# Designing a minibinder for a Rhodococcus DUF3263 protein

The site on this DUF3263 domain-containing protein from Rhodococcus posed a problem of mixed chemistry: a tryptophan and a valine lay beside serines and a glutamate, with arginines nearby. A binder had to cover nonpolar surface without stranding polar groups away from water. All structures and effects on binding were computed, and none was measured.

Target sequence: MKRTHTDDIAILDLALRWAPYGGVPSSEIWVAFGVSPERFYSTLAHILGTLAARGLSPEQRQSLEHLVLRHFRSPAVGRRLAQRTMR

Starting minibinder, 71 residues: MSSEEKLFEKLVKLMREKRPLVEEGKIDEKMFLKALKLIERYDDLDPEGREEFFKKEEKEFEEFIKELEKN

Backbone model:
């Protein structure tokens, strides 16, 4: 996925909007960006290490980091990753 | 691409295009919420579960698509 700075801000905004509710529903990710949750959270993890995320408060950053970690520890994601990494 | 993947992608595309009409009240919000839940249920499954789910729910995918295309 080729992203612009505007796309990165939109990704951060959606994640922040849903963070108090435990995460972005997969349907919202598909309808907002046309991508899978796996791709969305992978992209979010990357953005958190860039200048696009420099305006986040420590609290906001921690919340988004927790969402990313929670997503990749889910059983559904584990099955998908296992299917890809060995083949 | 499988027929189930084609219908999923078509529904997602229509929902992305038509979401502003829901906000304007031109498309029923309750129907749109049901479609969101269908997408979520499908997306949470592995490939075998998706195939089985699709056999049960293909008509619902098609009904949402038809409803969204009316607008």
């Amino acid at each position: 996925m080729k992203r612009t700075h505007t796309d990165d801000i939109a990704i951060l905004d959606l994640a922040l909007r849903w963070a108090p509710y435990g995460g972005v529903p997969s349907s919202e990710i598909w309808v907002a960006f046309g991508v899978s949750p796996e791709r969305f959270y992978s992209t979010l993890a990357h953005i958190l290490g860039t200048l696009a995320a420099r305006g986040l408060s420590p609290e906001q950053r921690q919340s988004l980091e927790h969402l990313v970690l929670r997503h990749f520890r889910s059983p559904a994601v584990g099955r998908r990753l296992a299917q890809r990494t060995m083949r | 691409m499988s027929s189930e993947e084609k219908l999923f992608e078509k529904l997602v595309k229509l929902m992305r295009e038509k979401r502003p009409l829901v906000e304007e009240g031109k498309i029923d919000e309750k129907m749109f919420l049901k479609a969101l839940k269908l997408i979520e249920r499908y997306d949470d499954l592995d490939p075998e579960g998706r195939e089985e789910f699709f056999k049960k729910e293909e008509k619902e995918f098609e009904e949402f698509i038809k409803e969204l295309e009316k607008n």

Each round altered the best design so far, called the reference, and was compared with it. Replacements were carried forward only where stated.

## The helices facing target Trp30 and Val31

Round 1 put aspartate in place of Met15, lysine in place of Arg19 and serine in place of Asp43, and came out far behind in the prediction. On the binder's first helix, Met15 and Arg19 had covered target Val31, with Arg19 also pairing with target Glu28. On the second, Asp43 had hydrogen-bonded to target Trp30. The variant could not be placed reliably on the target. A carboxylate beside valine was plausibly costly, though no replacement was isolated.

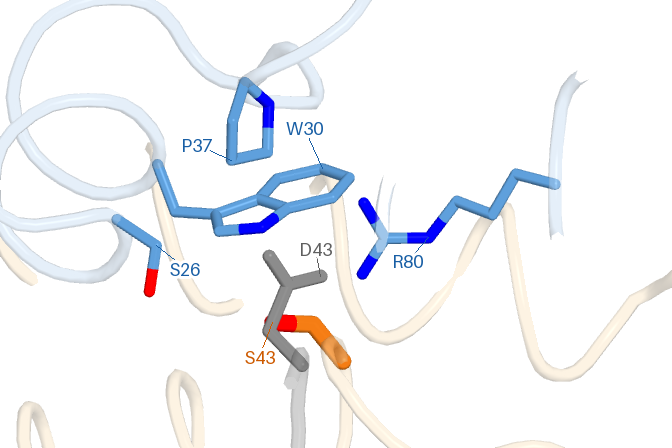
Serine (orange) in place of Asp43 (gray), overlaid on the reference pose, with target Ser26, Trp30, Pro37 and Arg80 in blue. Throughout, dashed lines are the polar contacts of just the one model drawn; the discussion ignores those that don't recur across predictions.

Round 2, with leucine in place of Glu40 and alanine in place of Pro47, was expected to reduce affinity greatly. Binder Glu40, on the second helix, had grazed target Pro25, Ser26 and Ser27, while Pro47, on the third, had no stable contact. No dependable complex emerged. Leucine may have suited the polar serines poorly, but such faint contacts did not explain so large a loss.

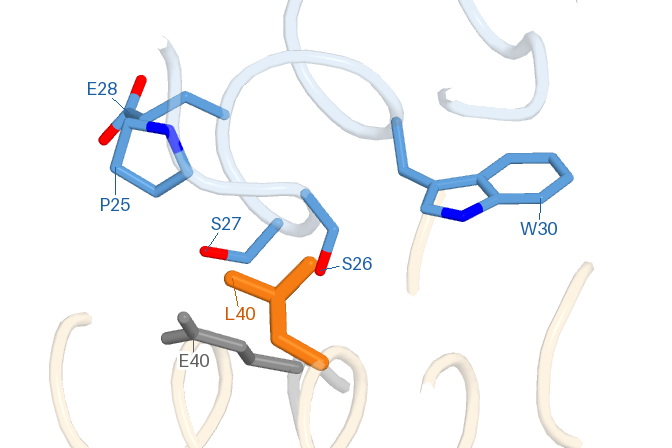
Leucine in place of Glu40, overlaid on the reference pose near target Pro25, Ser26 and Ser27.

Round 3 combined tryptophan in place of Val12 with glycine in place of Ile39, and fell far behind in the prediction. Both original residues had rested against target Trp30, from different helices. The new binding mode was uncertain. Tryptophan could have crowded the target's ring, while glycine removed a packing surface and may have loosened the helix.

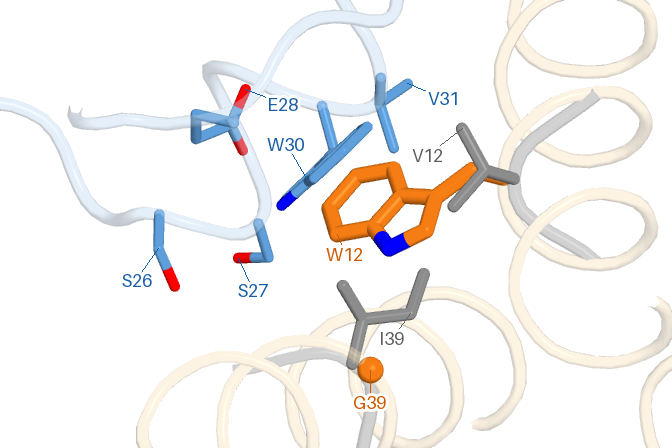
Tryptophan in place of Val12 and glycine in place of Ile39, overlaid on the reference pose near target Ser27, Trp30 and Val31.

Round 4 introduced lysine in place of Leu36 and glutamate in place of Pro47, and was expected to enhance affinity. On the second helix, Leu36 had lain against target Ser27 and Val31. Lysine kept the Ser27 contact and formed a salt bridge with target Glu28, while binder Arg19 lost its own and binder Phe32 now met Val31. The new Glu47 touched target Gln83. Lysine's long, positively tipped chain seemed suited to this acidic edge, though either replacement could have contributed. Both entered the reference.

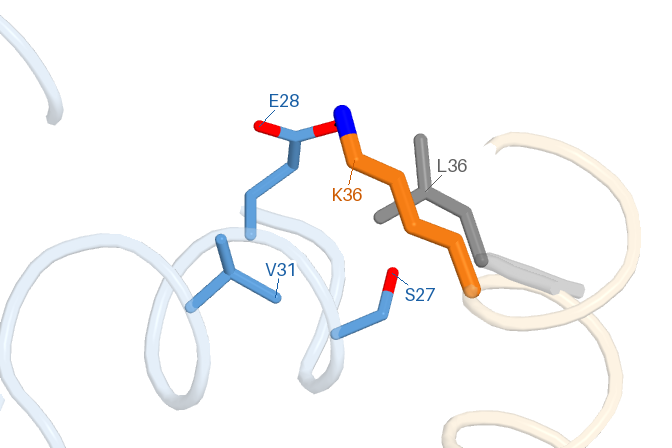
Lysine in place of Leu36, with target Ser27, Glu28 and Val31.

## The central patch and its polar rim

Round 5 tried isoleucine in place of Phe8 and glycine in place of Asp46, and predicted affinity dropped sharply. Phe8, on the first helix, had lain against target Trp30, and Asp46, in a binder loop, against target Arg79. With no trustworthy complex to inspect, lost aromatic packing and a more flexible loop both remained possible causes.

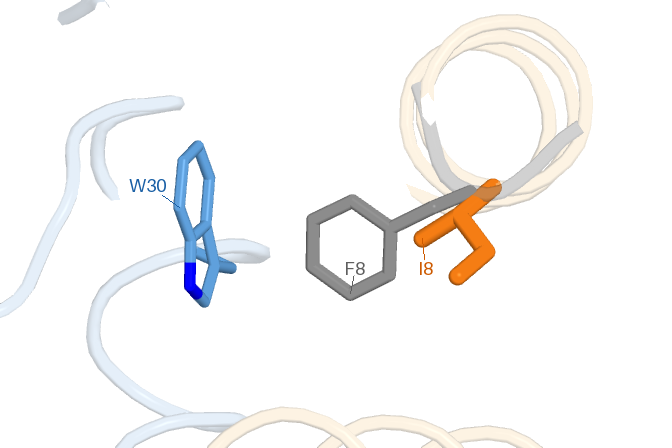
Isoleucine in place of Phe8, overlaid on the reference pose beside target Trp30.

In round 6, tyrosine in place of Arg50 came out behind in the prediction. This third-helix arginine had brushed target Arg80, and tyrosine only skimmed target Arg84. Elsewhere, binder Glu40 gained a hydrogen bond to target Ser27 and binder Asp43 met target Pro37, but binder Phe32 left target Val31. These mixed shifts gave no clear explanation.

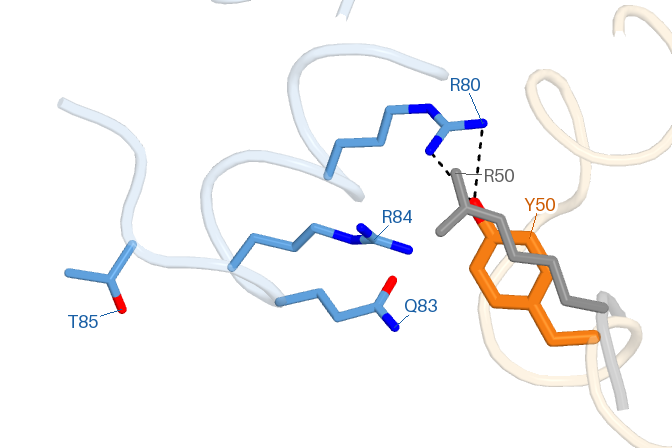
Tyrosine in place of Arg50, with target Arg80, Gln83, Arg84 and Thr85.

Round 7 paired glutamine in place of Arg16 with histidine in place of Glu40, and was expected to reduce affinity greatly. From the first helix, Arg16 had hydrogen-bonded to the backbone of target Val31 and Ala32 and lain along Val31, Phe33 and Gly34. Glutamine kept only the packing against Val31, while histidine hydrogen-bonded to target Ser26. Losing arginine's reach and its hold on the backbone was a likely cause, although histidine may have shared the blame.

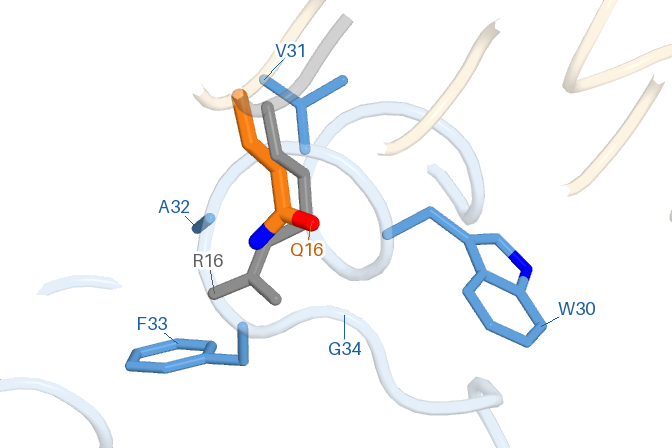
Glutamine in place of Arg16, with target Val31, Ala32, Phe33 and Gly34.

Round 8 brought aspartate in place of Glu40, alanine in place of Leu45 and glutamine in place of Arg50, and landed far behind in the prediction. Binder Glu40 and Arg50 had made only glancing contacts, and Leu45, in the loop, no lasting one. The variant had no reliable placement, and the old contacts did not explain why. Leucine might have supported the binder's own fold.

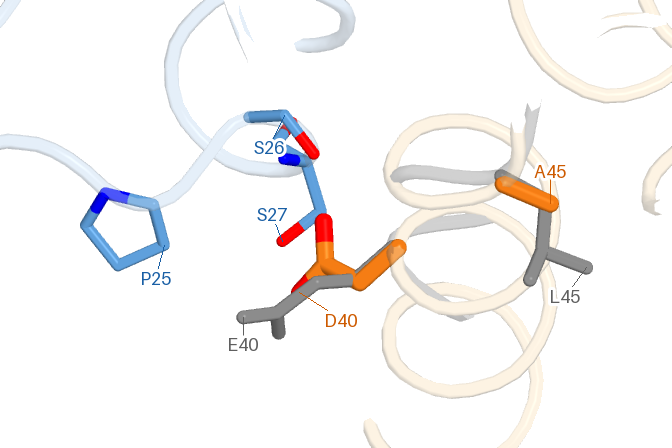
Aspartate in place of Glu40 and alanine in place of Leu45, overlaid on the reference pose near target Pro25, Ser26 and Ser27.

Round 9 used tyrosine in place of Val12, asparagine in place of Glu40 and leucine in place of Asp46, and expected affinity fell steeply. The originals had respectively met target Trp30, grazed the target's serines and touched target Arg79. The bound arrangement was unresolved. As in round 3, a large ring at binder position 12 may have crowded Trp30, but neither round tested that alone.

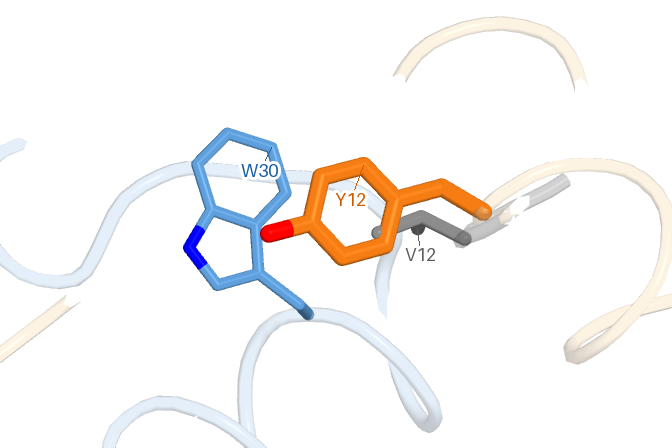
Tyrosine in place of Val12, overlaid on the reference pose beside target Trp30.

## Around the target's indole ring and neighbouring valine

In round 10, serine in place of Asp43 came out ahead in the prediction and joined the reference. Aspartate had pressed against target Ser26 and Trp30 and hydrogen-bonded to the latter; serine kept just the hydrogen bond. Binder Arg19 regained its salt bridge with target Glu28, while binder Phe32 left target Val31. A small neutral hydroxyl probably cost less to remove from water than a carboxylate. The same replacement had appeared in round 1, a reminder that a losing combination says little about each member.

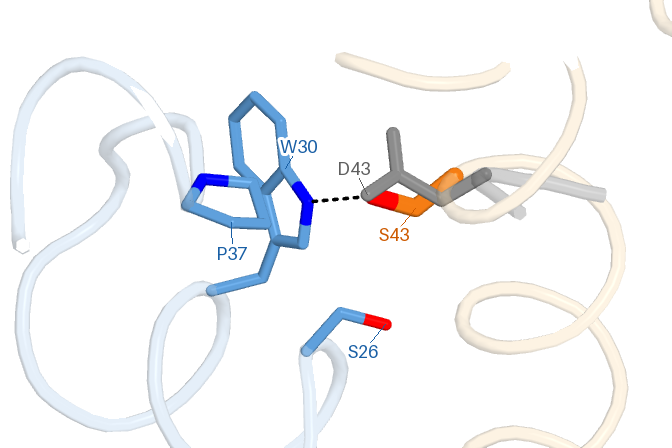
Serine in place of Asp43, with target Ser26, Trp30 and Pro37.

Round 11, leucine in place of Met15, left predicted affinity essentially unchanged and was not retained. Both side chains covered target Val31, while binder Ile39 shifted from target Ser27 to Trp30. Either medium-sized hydrophobic residue apparently served against the valine.

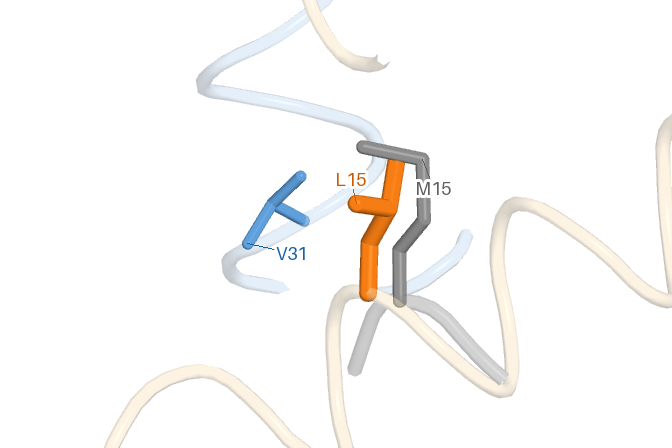
Leucine in place of Met15, with target Val31.

Round 12 put tyrosine in place of Ser43 and was expected to reduce affinity severely. Serine had hydrogen-bonded to target Trp30, whereas the variant yielded no credible complex. Since tyrosine also carries a hydroxyl, its bulk was the likelier problem.

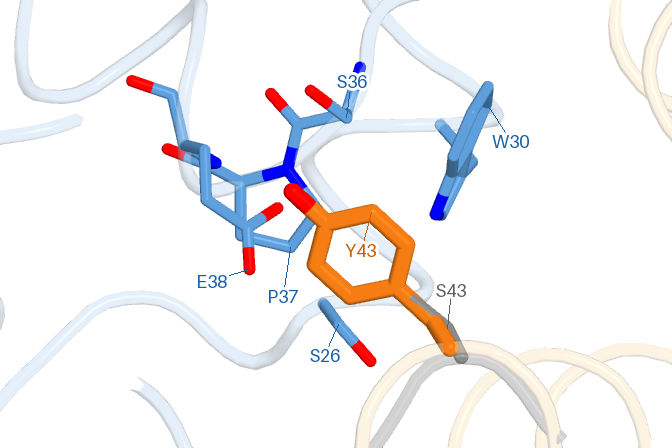
Tyrosine in place of Ser43, overlaid on the reference pose near target Ser26, Trp30 and Pro37.

## The target's serine and glutamate edge

With methionine in place of Glu40, round 13 came out far behind in the prediction. Glutamate had only brushed target Pro25, Ser26 and Ser27, yet the variant could not be positioned with any certainty. Together with the leucine of round 2, this suggested that a nonpolar side chain was ill suited to the nearby hydroxyl and backbone groups.

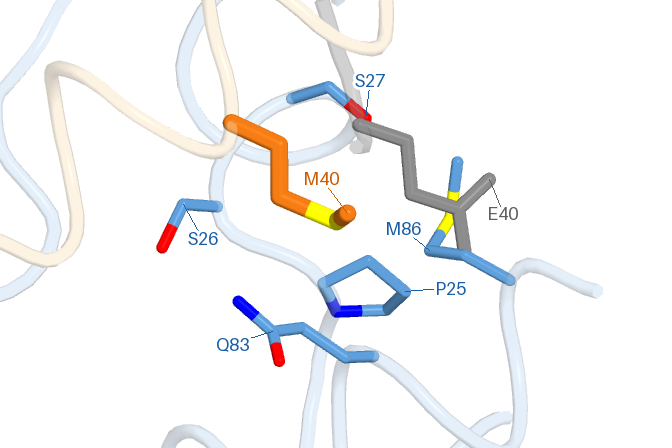
Methionine in place of Glu40, overlaid on the reference pose near target Pro25, Ser26 and Ser27.

Round 14 combined serine in place of Arg19, arginine in place of Leu45 and asparagine in place of Glu47, for a large predicted loss of affinity. Binder Arg19 had paired with target Glu28 and covered Val31; the other two had grazed target Arg80 and Gln83, respectively. No binding mode was dependable. Serine was probably too short for the old contacts, and the new arginine may have repelled Arg80.

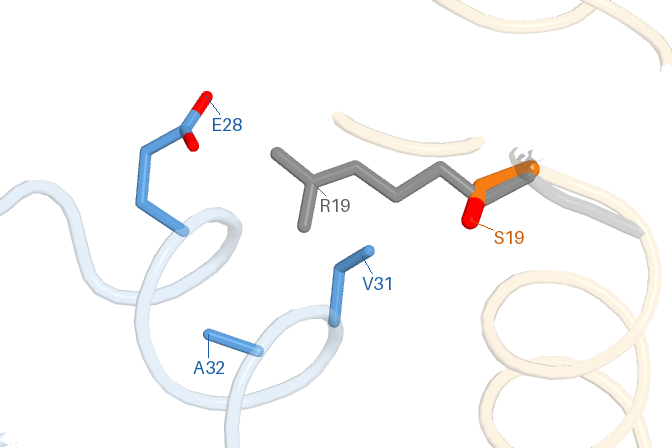
Serine in place of Arg19, overlaid on the reference pose near target Glu28, Val31 and Ala32.

Round 15 tried valine in place of Phe8, histidine in place of Lys36 and valine in place of Glu47, and trailed far behind in the prediction. The originals had respectively covered target Trp30, paired with target Glu28 and skimmed target Gln83. The new contacts were uncertain, but valine offered less surface than phenylalanine, and the shorter, mostly neutral histidine was unlikely to preserve the salt bridge.

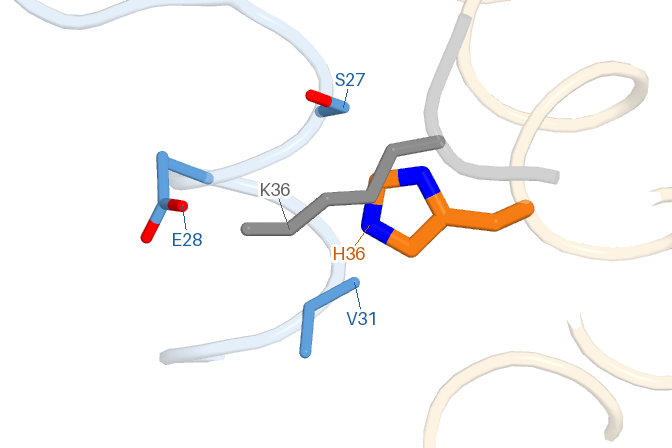
Histidine in place of Lys36, overlaid near target Ser27, Glu28 and Val31.

Round 16 introduced methionine in place of Glu9, glutamate in place of Lys34 and aspartate in place of Glu40, and was expected to enhance affinity. On the first helix, Met9 reached target Trp30 where glutamate had made no stable contact, and binder Ile39 also gained contact with that ring. Binder position 34 remained without a steady partner. Asp40 hydrogen-bonded to the backbone of target Ser26 and Ser27 and to the Ser27 side chain, so the shorter acid seemed to fit well. It had also appeared in round 8, however, and could not be credited alone. All three replacements were kept.

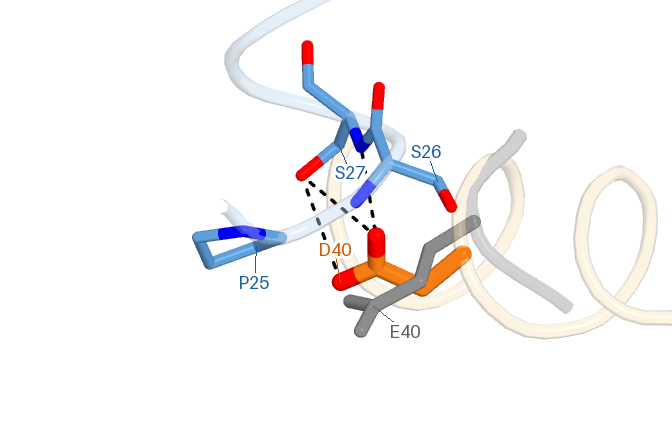
Aspartate in place of Glu40, with target Pro25, Ser26 and Ser27.

## The whole interface

The design from round 16 was the best overall, far ahead of the start in the prediction and with a confidently modelled interface. It carried Met9, Glu34, Lys36, Asp40, Ser43 and Glu47.

Final sequence: MSSEEKLFMKLVKLMREKRPLVEEGKIDEKMFLEAKKLIDRYSDLDEEGREEFFKKEEKEFEEFIKELEKN

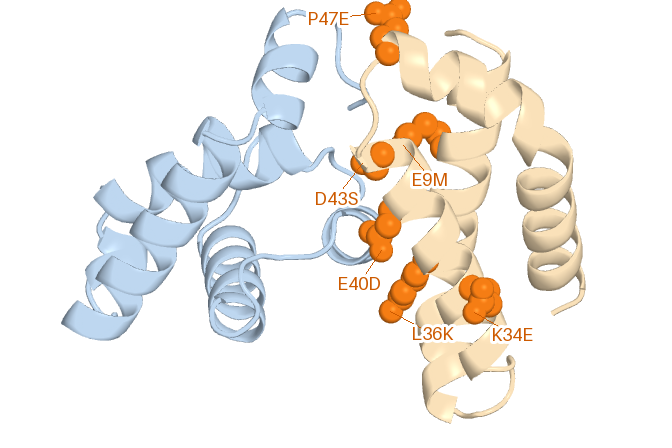
The final complex, with the target pale blue, the binder pale orange and side chains that differ from the start as orange spheres.

The predictions favored a hydrophobic enclosure for target Trp30, built from binder Phe8, Met9, a compact Val12 and Ile39, with a small hydrogen-bonding residue at position 43. Target Val31 was covered by methionine or leucine at binder position 15 and by Arg19, while binder Arg16 held the adjacent target backbone. At the polar edge, the favored design offered Lys36 to target Glu28 and Asp40 to target Ser26 and Ser27.

Single replacements argued against tyrosine at binder positions 43 and 50 and methionine at 40. Less certainly, because the changes came in combinations, the predictions disfavored large rings at 12, an acid at 15, and shorter side chains at 8, 16, 19 and 39.